# Designing a minibinder against the bS18 alanine N-acetyltransferase

The target was the [ribosomal protein bS18]-alanine N-acetyltransferase from Actinomycetota, an enzyme that acetylates the amino terminus of a ribosomal protein. The site was a largely helical surface near the start of its chain, and the binder was an 88-residue minibinder with four helices.

Target sequence: MMITYRNLTLVDAIAIFELEKEIFGKHAWTLAQVKEELSGSRRLYLGALDDENIVGYAGIAANGESADIHNVAVHGNYRRQGIARRLIARLERWAKDQGAQFALLEMRVGNDEALPLYRSLGYQEISQRKDYYAPGIDAIVMKKELARDGHDS

Starting binder sequence: MSKEELERLARYMRRRALEKVSEEELRARVERLRKKFGPYFDRIERLSRRRGLSEEIIFWIFALMSILPEEEAKAVIEFMLENLLPER

The predicted pose of the binder on its target:
Amino acid sequence: MMITYRNLTLVDAIAIFELEKEIFGKHAWTLAQVKEELSGSRRLYLGALDDENIVGYAGIAANGESADIHNVAVHGNYRRQGIARRLIARLERWAKDQGAQFALLEMRVGNDEALPLYRSLGYQEISQRKDYYAPGIDAIVMKKELARDGHDS
Amino acid sequence: MSKEELERLARYMRRRALEKVSEEELRARVERLRKKFGPYFDRIERLSRRRGLSEEIIFWIFALMSILPEEEAKAVIEFMLENLLPER
């Protein structure tokens, strides 16, 4: 199985919307929300493709010296193949090229897949936000300092 | 936006539609959707033809819309007209 990676544009919004519904059900982004994410300035959305099918995607926005990872989603049939890691690594490179010195993200407390993934990628928890998503649903904020020299190559 | 990008989208829509229904059922669903969204269909067809898309490709664009809940189909139609098939 060969997974390829490319930038996503508004033409991809409908496919992302459908993938969101498969992954998140009732909690998926609406098409309008997908459009907003793809249309924003100073951001990058990448897709992971199996042939012509988008099977995962991730986005990041540059914000001065920081960059914020917005979403990382991989279809259940494609998990545990390193797709999320490769998406995040490409987003981090783009963020460094934009001048970002660190990357930030937020996730729900208890997110059993995301937390170990980001820890393995060098992210560290820096705070929690109580009741951030809903009463009793806290968020973890994680941060990774991005390297400036060529040790990534 | 480009003809090639729109053709890729149409192929995706075709694949998703055929995962859910037969070709015969799909034709019936598209016809029901056309009755409901007639002016929007006419506009998508006109703008697609202007970009050189074949009638087969244009049909597959409507295929996915016909298997979605009505509110999602409307959202996809509006999104296409606003972002992928602008008048200019």

The site included a hydrophobic patch formed by target Leu10, Val11, Ala13, Ile14, Ala15, Phe17 and Leu31. Around it lay the charged and polar Arg6, Asp12, Glu18, Lys21, Glu22, Lys35, Glu52 and Asn53. The binder approached this surface mainly with helices 1 and 4.

All structures were predicted, and every binding outcome was computed from them rather than measured. Each mutant was compared with the parent sequence, meaning the best design up to that point. Substitutions always refer to the binder.

## The two contact helices and their supports

The first mutant combined M1V, Y12F and R27K, and its predicted affinity rose sharply. In helix 1, Tyr12 had rested against target Ala15 and Glu18. Phe12 kept these contacts and also reached Ile14, so removing the hydroxyl may have let the ring settle further onto the hydrophobic patch. Val1 lay against target Val11 just as Met1 had, and position 27 in helix 2 made no lasting contact in either form. Position 12 offered the most visible explanation, although its contribution was not isolated. All three substitutions entered the parent sequence.

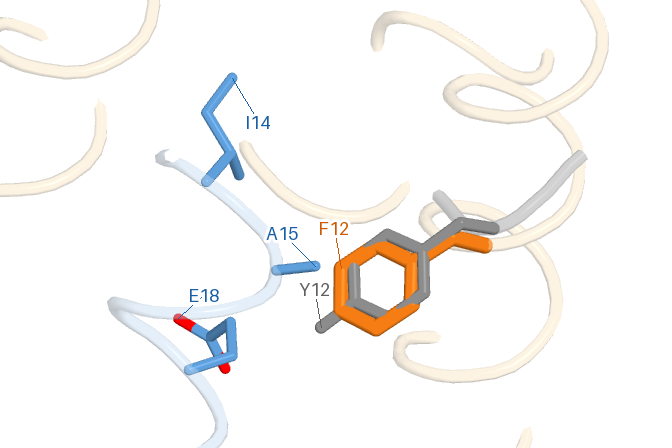
Y12F beside target Ile14, Ala15 and Glu18, with the old side chain in gray, the new one in orange and target residues in blue. These views use one predicted model apiece and draw its polar contacts as dashes; the text goes by what most predictions agree on, which may be fewer bonds.

With E72N and E82A, both in helix 4, predicted binding was greatly reduced. Glu72 had lain against target Phe17 and Lys21 and formed a salt bridge with the lysine, whereas the shorter, neutral Asn72 only grazed them. Glu82 had brushed target Lys35, and Ala82 made no lasting contact. Binder Phe12 also lost its contact with Ile14. Removing acids near two target lysines probably cost more than was gained by relieving the repulsion between Glu72 and target Glu18. The parent was retained.

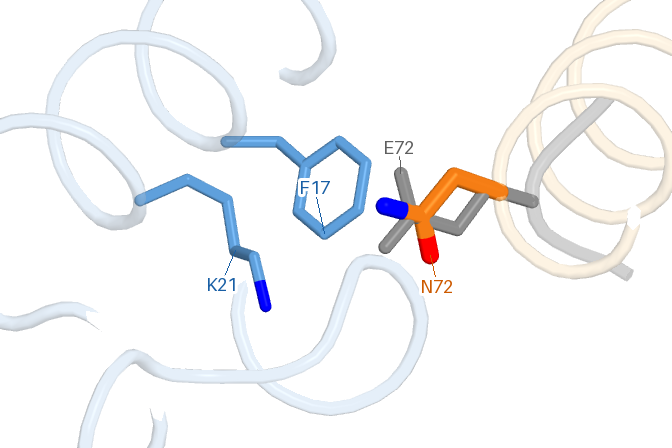
E72N beside target Phe17 and Lys21.

The helix 3 mutant carrying I57T and L64F underperformed badly in silico. Ile57 had made no persistent target contact, while Leu64 had leaned on target Glu18. The mutant could not be placed reliably on the target, so its new contacts were unknown. A bulky ring at 64 might have crowded the interface, or a polar threonine at 57 might have disturbed the binder's own packing. Neither substitution was kept.

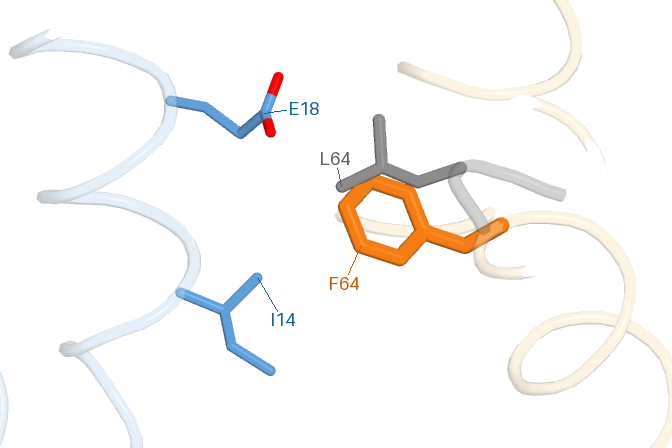
L64F near target Ile14 and Glu18.

A75L and L84S together were predicted to diminish binding severely. In helix 4, Ala75 had only skimmed target Leu31, while Leu84 had covered Leu10 and Val11. No dependable complex emerged. A small, polar serine would be a poor cover for those hydrophobic residues, and leucine may have been too large for position 75. The parent stood.

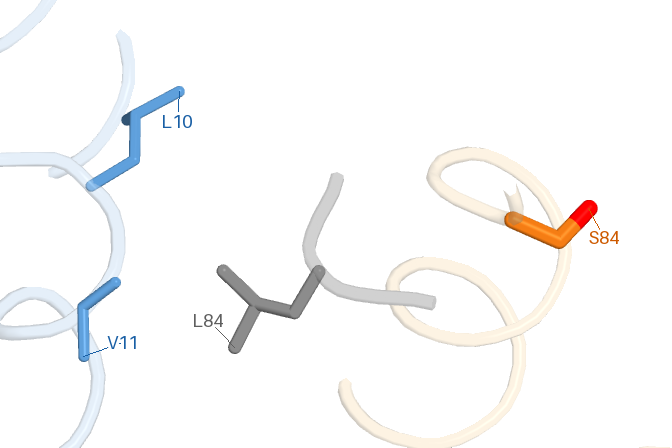
L84S beside target Leu10 and Val11, with the mutant laid onto the parent's pose.

Predicted affinity fell steeply with F12V and R15E, which were discarded. Phe12 had spanned target Ile14, Ala15 and Glu18, and Arg15, a turn further along helix 1, had hydrogen-bonded to Asn53. The mutant's position on the target was uncertain, but chemistry suggested two problems. Valine lacks the reach of an aromatic ring, and glutamate at 15 would bring a negative charge near target Glu52.

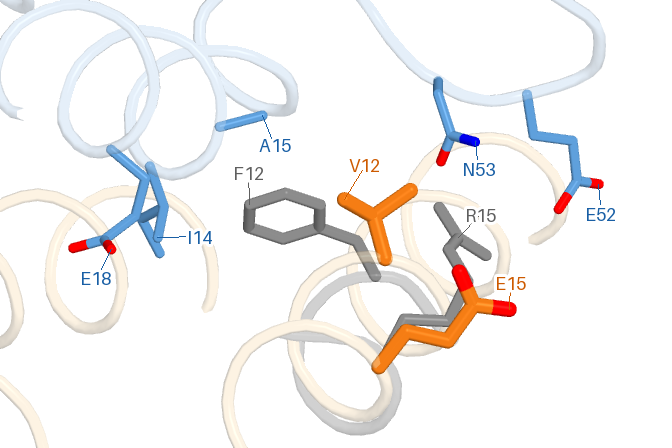
F12V and R15E, laid onto the parent's pose, near target Ile14, Ala15, Glu18, Glu52 and Asn53.

The mutant with R15Y and E72Y was expected to be a much weaker binder and was set aside. It replaced both the arginine that bonded to target Asn53 and the glutamate that paired with Lys21, and it yielded no trustworthy binding arrangement. Tyrosine can form hydrogen bonds, but it is uncharged and less flexible. Together with the earlier mutants, this suggested that the original charges suited these edges of the site, although neither position had been changed alone.

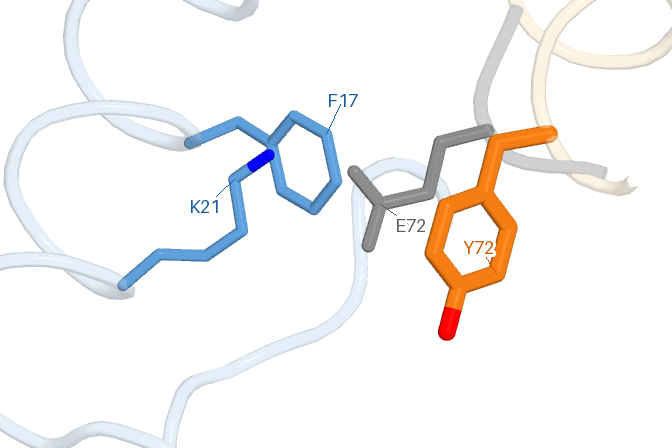
E72Y beside target Phe17 and Lys21, with the mutant laid onto the parent's pose.

V1M with F12L caused a large drop in predicted affinity, and the parent remained in place. Val1 had touched target Val11, and Phe12 had covered Ile14, Ala15 and Glu18, but the mutant had no well-defined placement. Because methionine had already contacted Val11 in the starting design, F12L was the likelier cause. The site appeared to prefer a broad, flat ring at 12 to the branched side chains of leucine or valine.

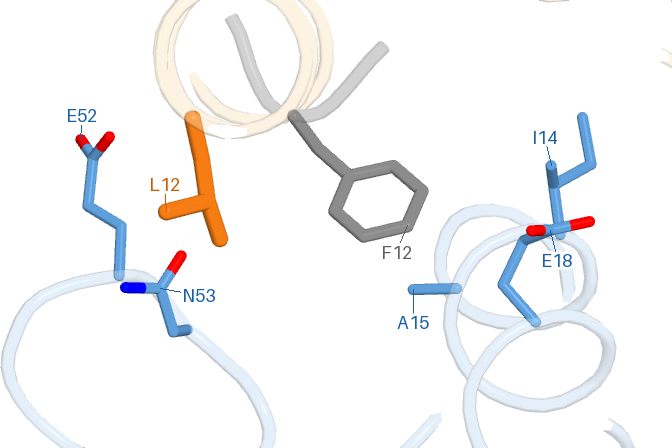
F12L, laid onto the parent's pose, near target Ile14, Ala15, Glu18, Glu52 and Asn53.

L9Y paired with L64F was predicted to diminish binding greatly, and neither was adopted. Leu9 in helix 1 had rested on target Ile14, and Leu64 on Glu18. With aromatic rings at both positions, the model found no reliable fit, perhaps because the spaces were too tight for them. L64F had now appeared in two poor mutants, which cast suspicion on it and left the effect of Tyr9 unresolved.

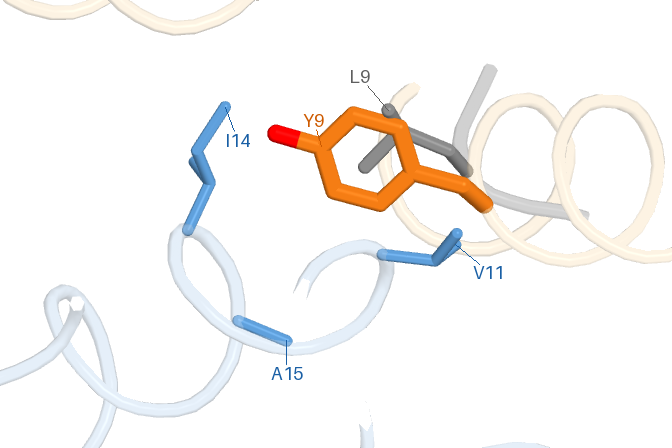
L9Y near target Val11, Ile14 and Ala15.

## The acidic rim, the hydrophobic patch and positions behind them

For R16K, E23R and V30I together, predicted binding was sharply reduced. Arg16 in helix 1 had formed salt bridges with target Glu18 and Glu22, while Glu23 and Val30 in helix 2 had no regular contact with the target. The mutant gave no credible complex, and the old contacts could not show which substitution was responsible. The parent was unchanged.

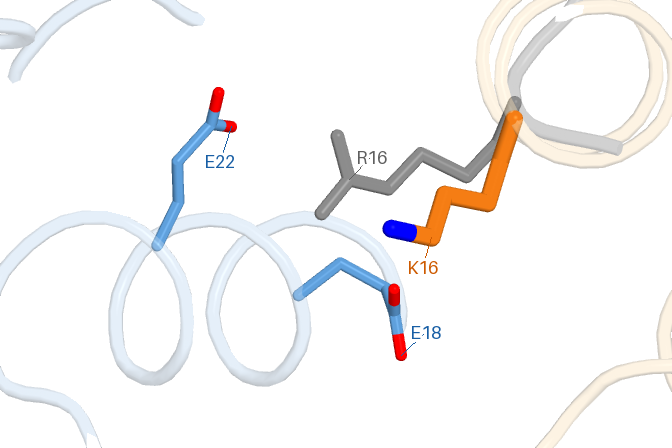
R16K beside target Glu18 and Glu22, with the mutant laid onto the parent's pose.

Combining S2T with R16K produced a mutant that outperformed the parent in silico. Position 2, in the amino-terminal loop, made no lasting contact before or after. Lys16 kept the salt bridge to target Glu22 but gave up the one to Glu18, and binder Glu19 now lay near the like-charged Glu22. These contacts did not explain the gain. They did show that lysine could be accommodated at 16, which pointed to E23R, V30I or their combination with it as the previous mutant's difficulty. S2T and R16K were carried forward.

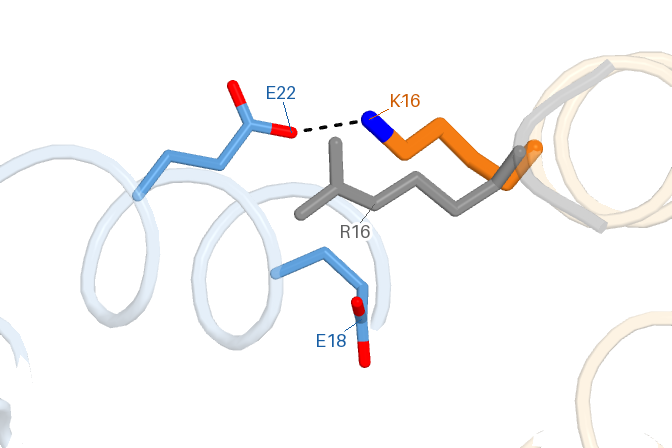
R16K beside target Glu18 and Glu22.

K35G and F79V brought a steep fall in predicted affinity and were dropped. Binder Lys35 in helix 2 had no persistent target contact, but Phe79 in helix 4 had nestled among target Leu10, Ala13, Ile14, Leu31 and Lys35. The mutant could not be positioned with confidence. Valine would probably leave much of that space empty, and glycine, which tends to destabilize helices, may have added to the loss.

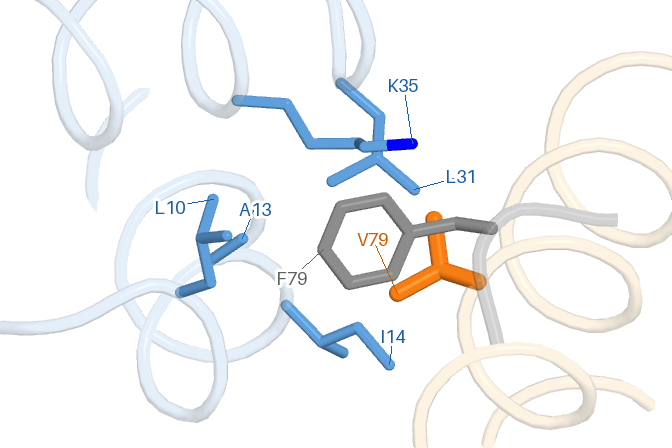
F79V among target Leu10, Ala13, Ile14, Leu31 and Lys35.

Predicted binding was improved by R50E and I67T, and this mutant became the parent sequence. Neither position 50 in helix 2 nor position 67 in helix 3 made lasting contact with the target, before or after. The only added contact was between binder Asn83 and target Leu10. A small adjustment of the helical bundle could have brought this about, but the contacts offered no direct explanation for either substitution.

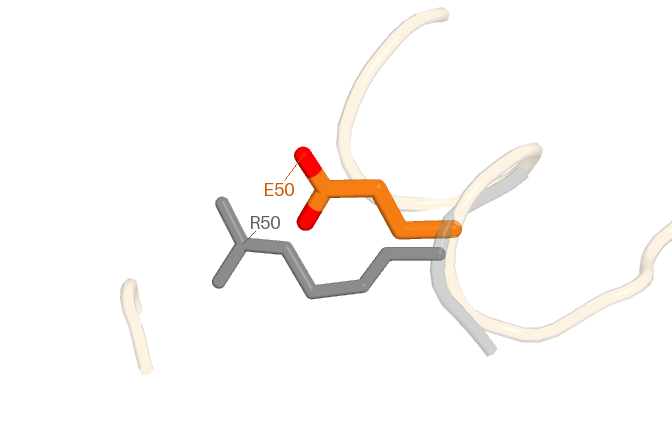
R50E, with no target residue close enough to be drawn.

## The end of helix 4 and its neighbors

The mutant carrying K20R and N83L was expected to be a weaker binder. In helix 1, Lys20 had barely reached target Glu18. Arg20 formed a salt bridge with it but also approached the positive Lys21. Asn83 had lain against target Leu10 and Lys35, whereas Leu83 rested on Val11, and the neighboring binder Leu84 lost both Leu10 and Val11. Binder Glu72 no longer lay close to Glu18, but the disturbed packing apparently outweighed any electrostatic benefit. The parent was kept.

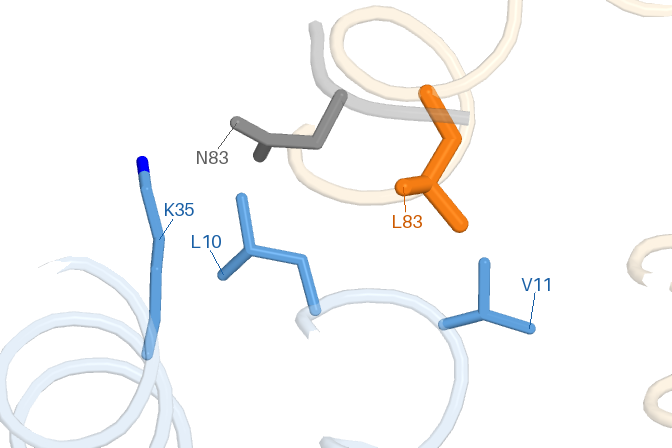
N83L near target Leu10, Val11 and Lys35.

N83L with E55D also underperformed in silico and was not retained. Position 55 in helix 3 had no regular target contact in either form. Leu83 gave up the asparagine's contacts with target Leu10 and Lys35 and only brushed Val11. Binder Leu84 again lost Leu10 and Val11, and Met80 lost Ile14. The repeated pattern implicated N83L: a more hydrophobic residue beside a hydrophobic patch seemed to displace contacts that its neighbors already made well.

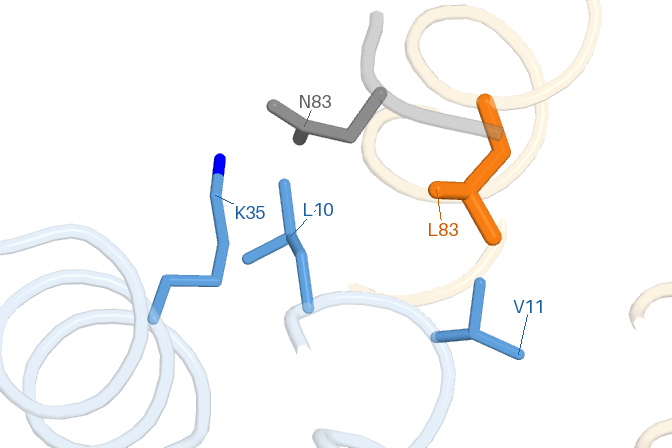
N83L near target Leu10, Val11 and Lys35.

With K16R and F79Y, predicted binding was essentially unchanged. Arg16 regained the salt bridge to target Glu18 alongside that to Glu22, and binder Glu19 no longer sat close to Glu22. Tyr79 preserved the phenylalanine's contacts and added a hydrogen bond to the backbone of target Leu10. However, binder Glu82 lost a salt bridge with target Lys35, and Asn83 lost its contact with Leu10. The gains and losses may have cancelled, and the parent sequence stayed as it was.

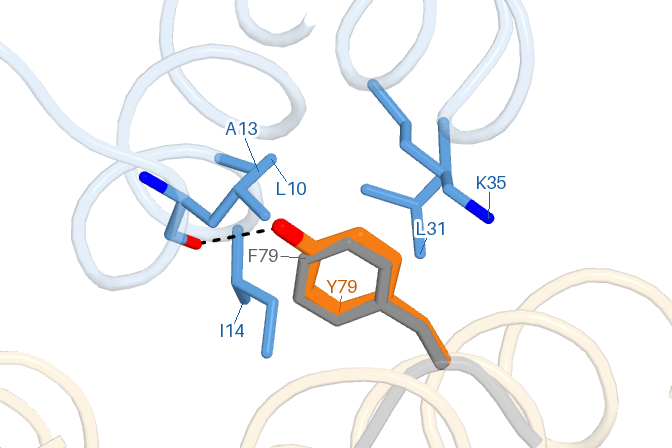
F79Y among target Leu10, Ala13, Ile14, Leu31 and Lys35.

R11N, K16L and L84R together were predicted to diminish binding drastically and were discarded. Arg11 and Lys16 in helix 1 had formed salt bridges with target Glu52 and Glu22, respectively, and Leu84 had covered Leu10 and Val11. No reliable complex was obtained. The substitutions removed positive charges facing acids and introduced one facing hydrophobic residues, so any of them could have contributed.

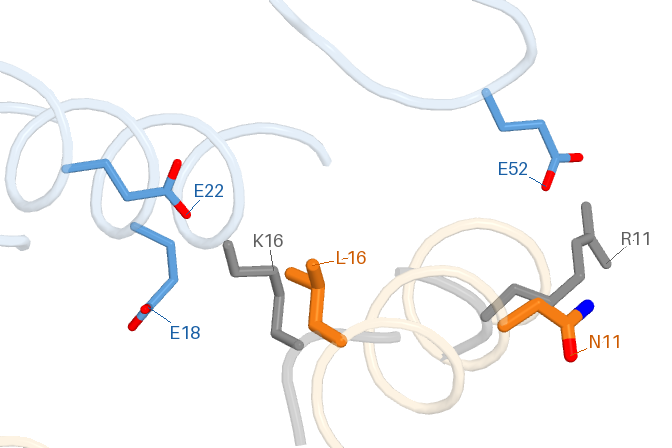
R11N and K16L near target Glu18, Glu22 and Glu52, with the mutant laid onto the parent's pose.

## What the target wanted from a binder

The best design carried M1V, S2T, Y12F, R16K, R27K, R50E and I67T. It had a confidently modelled interface and was expected to be a much stronger binder than the starting design.

Best binder sequence: VTKEELERLARFMRRKALEKVSEEELKARVERLRKKFGPYFDRIERLSRERGLSEEIIFWIFALMSTLPEEEAKAVIEFMLENLLPER

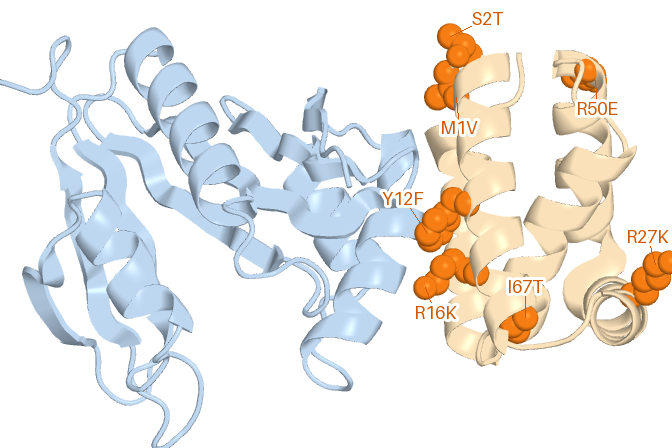
The whole final complex, with the target in pale blue, the binder in pale orange and side chains that differ from the start as orange spheres.

The predictions favored close hydrophobic coverage of target Leu10, Val11, Ile14 and Leu31. Aromatic rings at binder positions 12 and 79 appeared central, with phenylalanine at both in the best design and tyrosine apparently tolerated at 79. Leu9, Met13, Val76 and Met80 surrounded target Ile14, while Leu84 covered Leu10 and Val11, beside an asparagine at 83.

Around this patch, the predictions favored complementary charges. Binder Arg11 and Arg15 faced target Glu52, with Arg15 also bonding to Asn53. Arg8 paired with Asp12, and either lysine or arginine at 16 paired with Glu22. On helix 4, Glu72 and Glu82 met target Lys21 and Lys35.

The predictions disfavored mutants with smaller aliphatic residues at 12 or 79, polar or charged residues at 84, leucine at 83, phenylalanine at 64, or loss of the charges at 11, 15, 16 or 72. Because substitutions always came in groups, these preferences remained inferences about individual positions.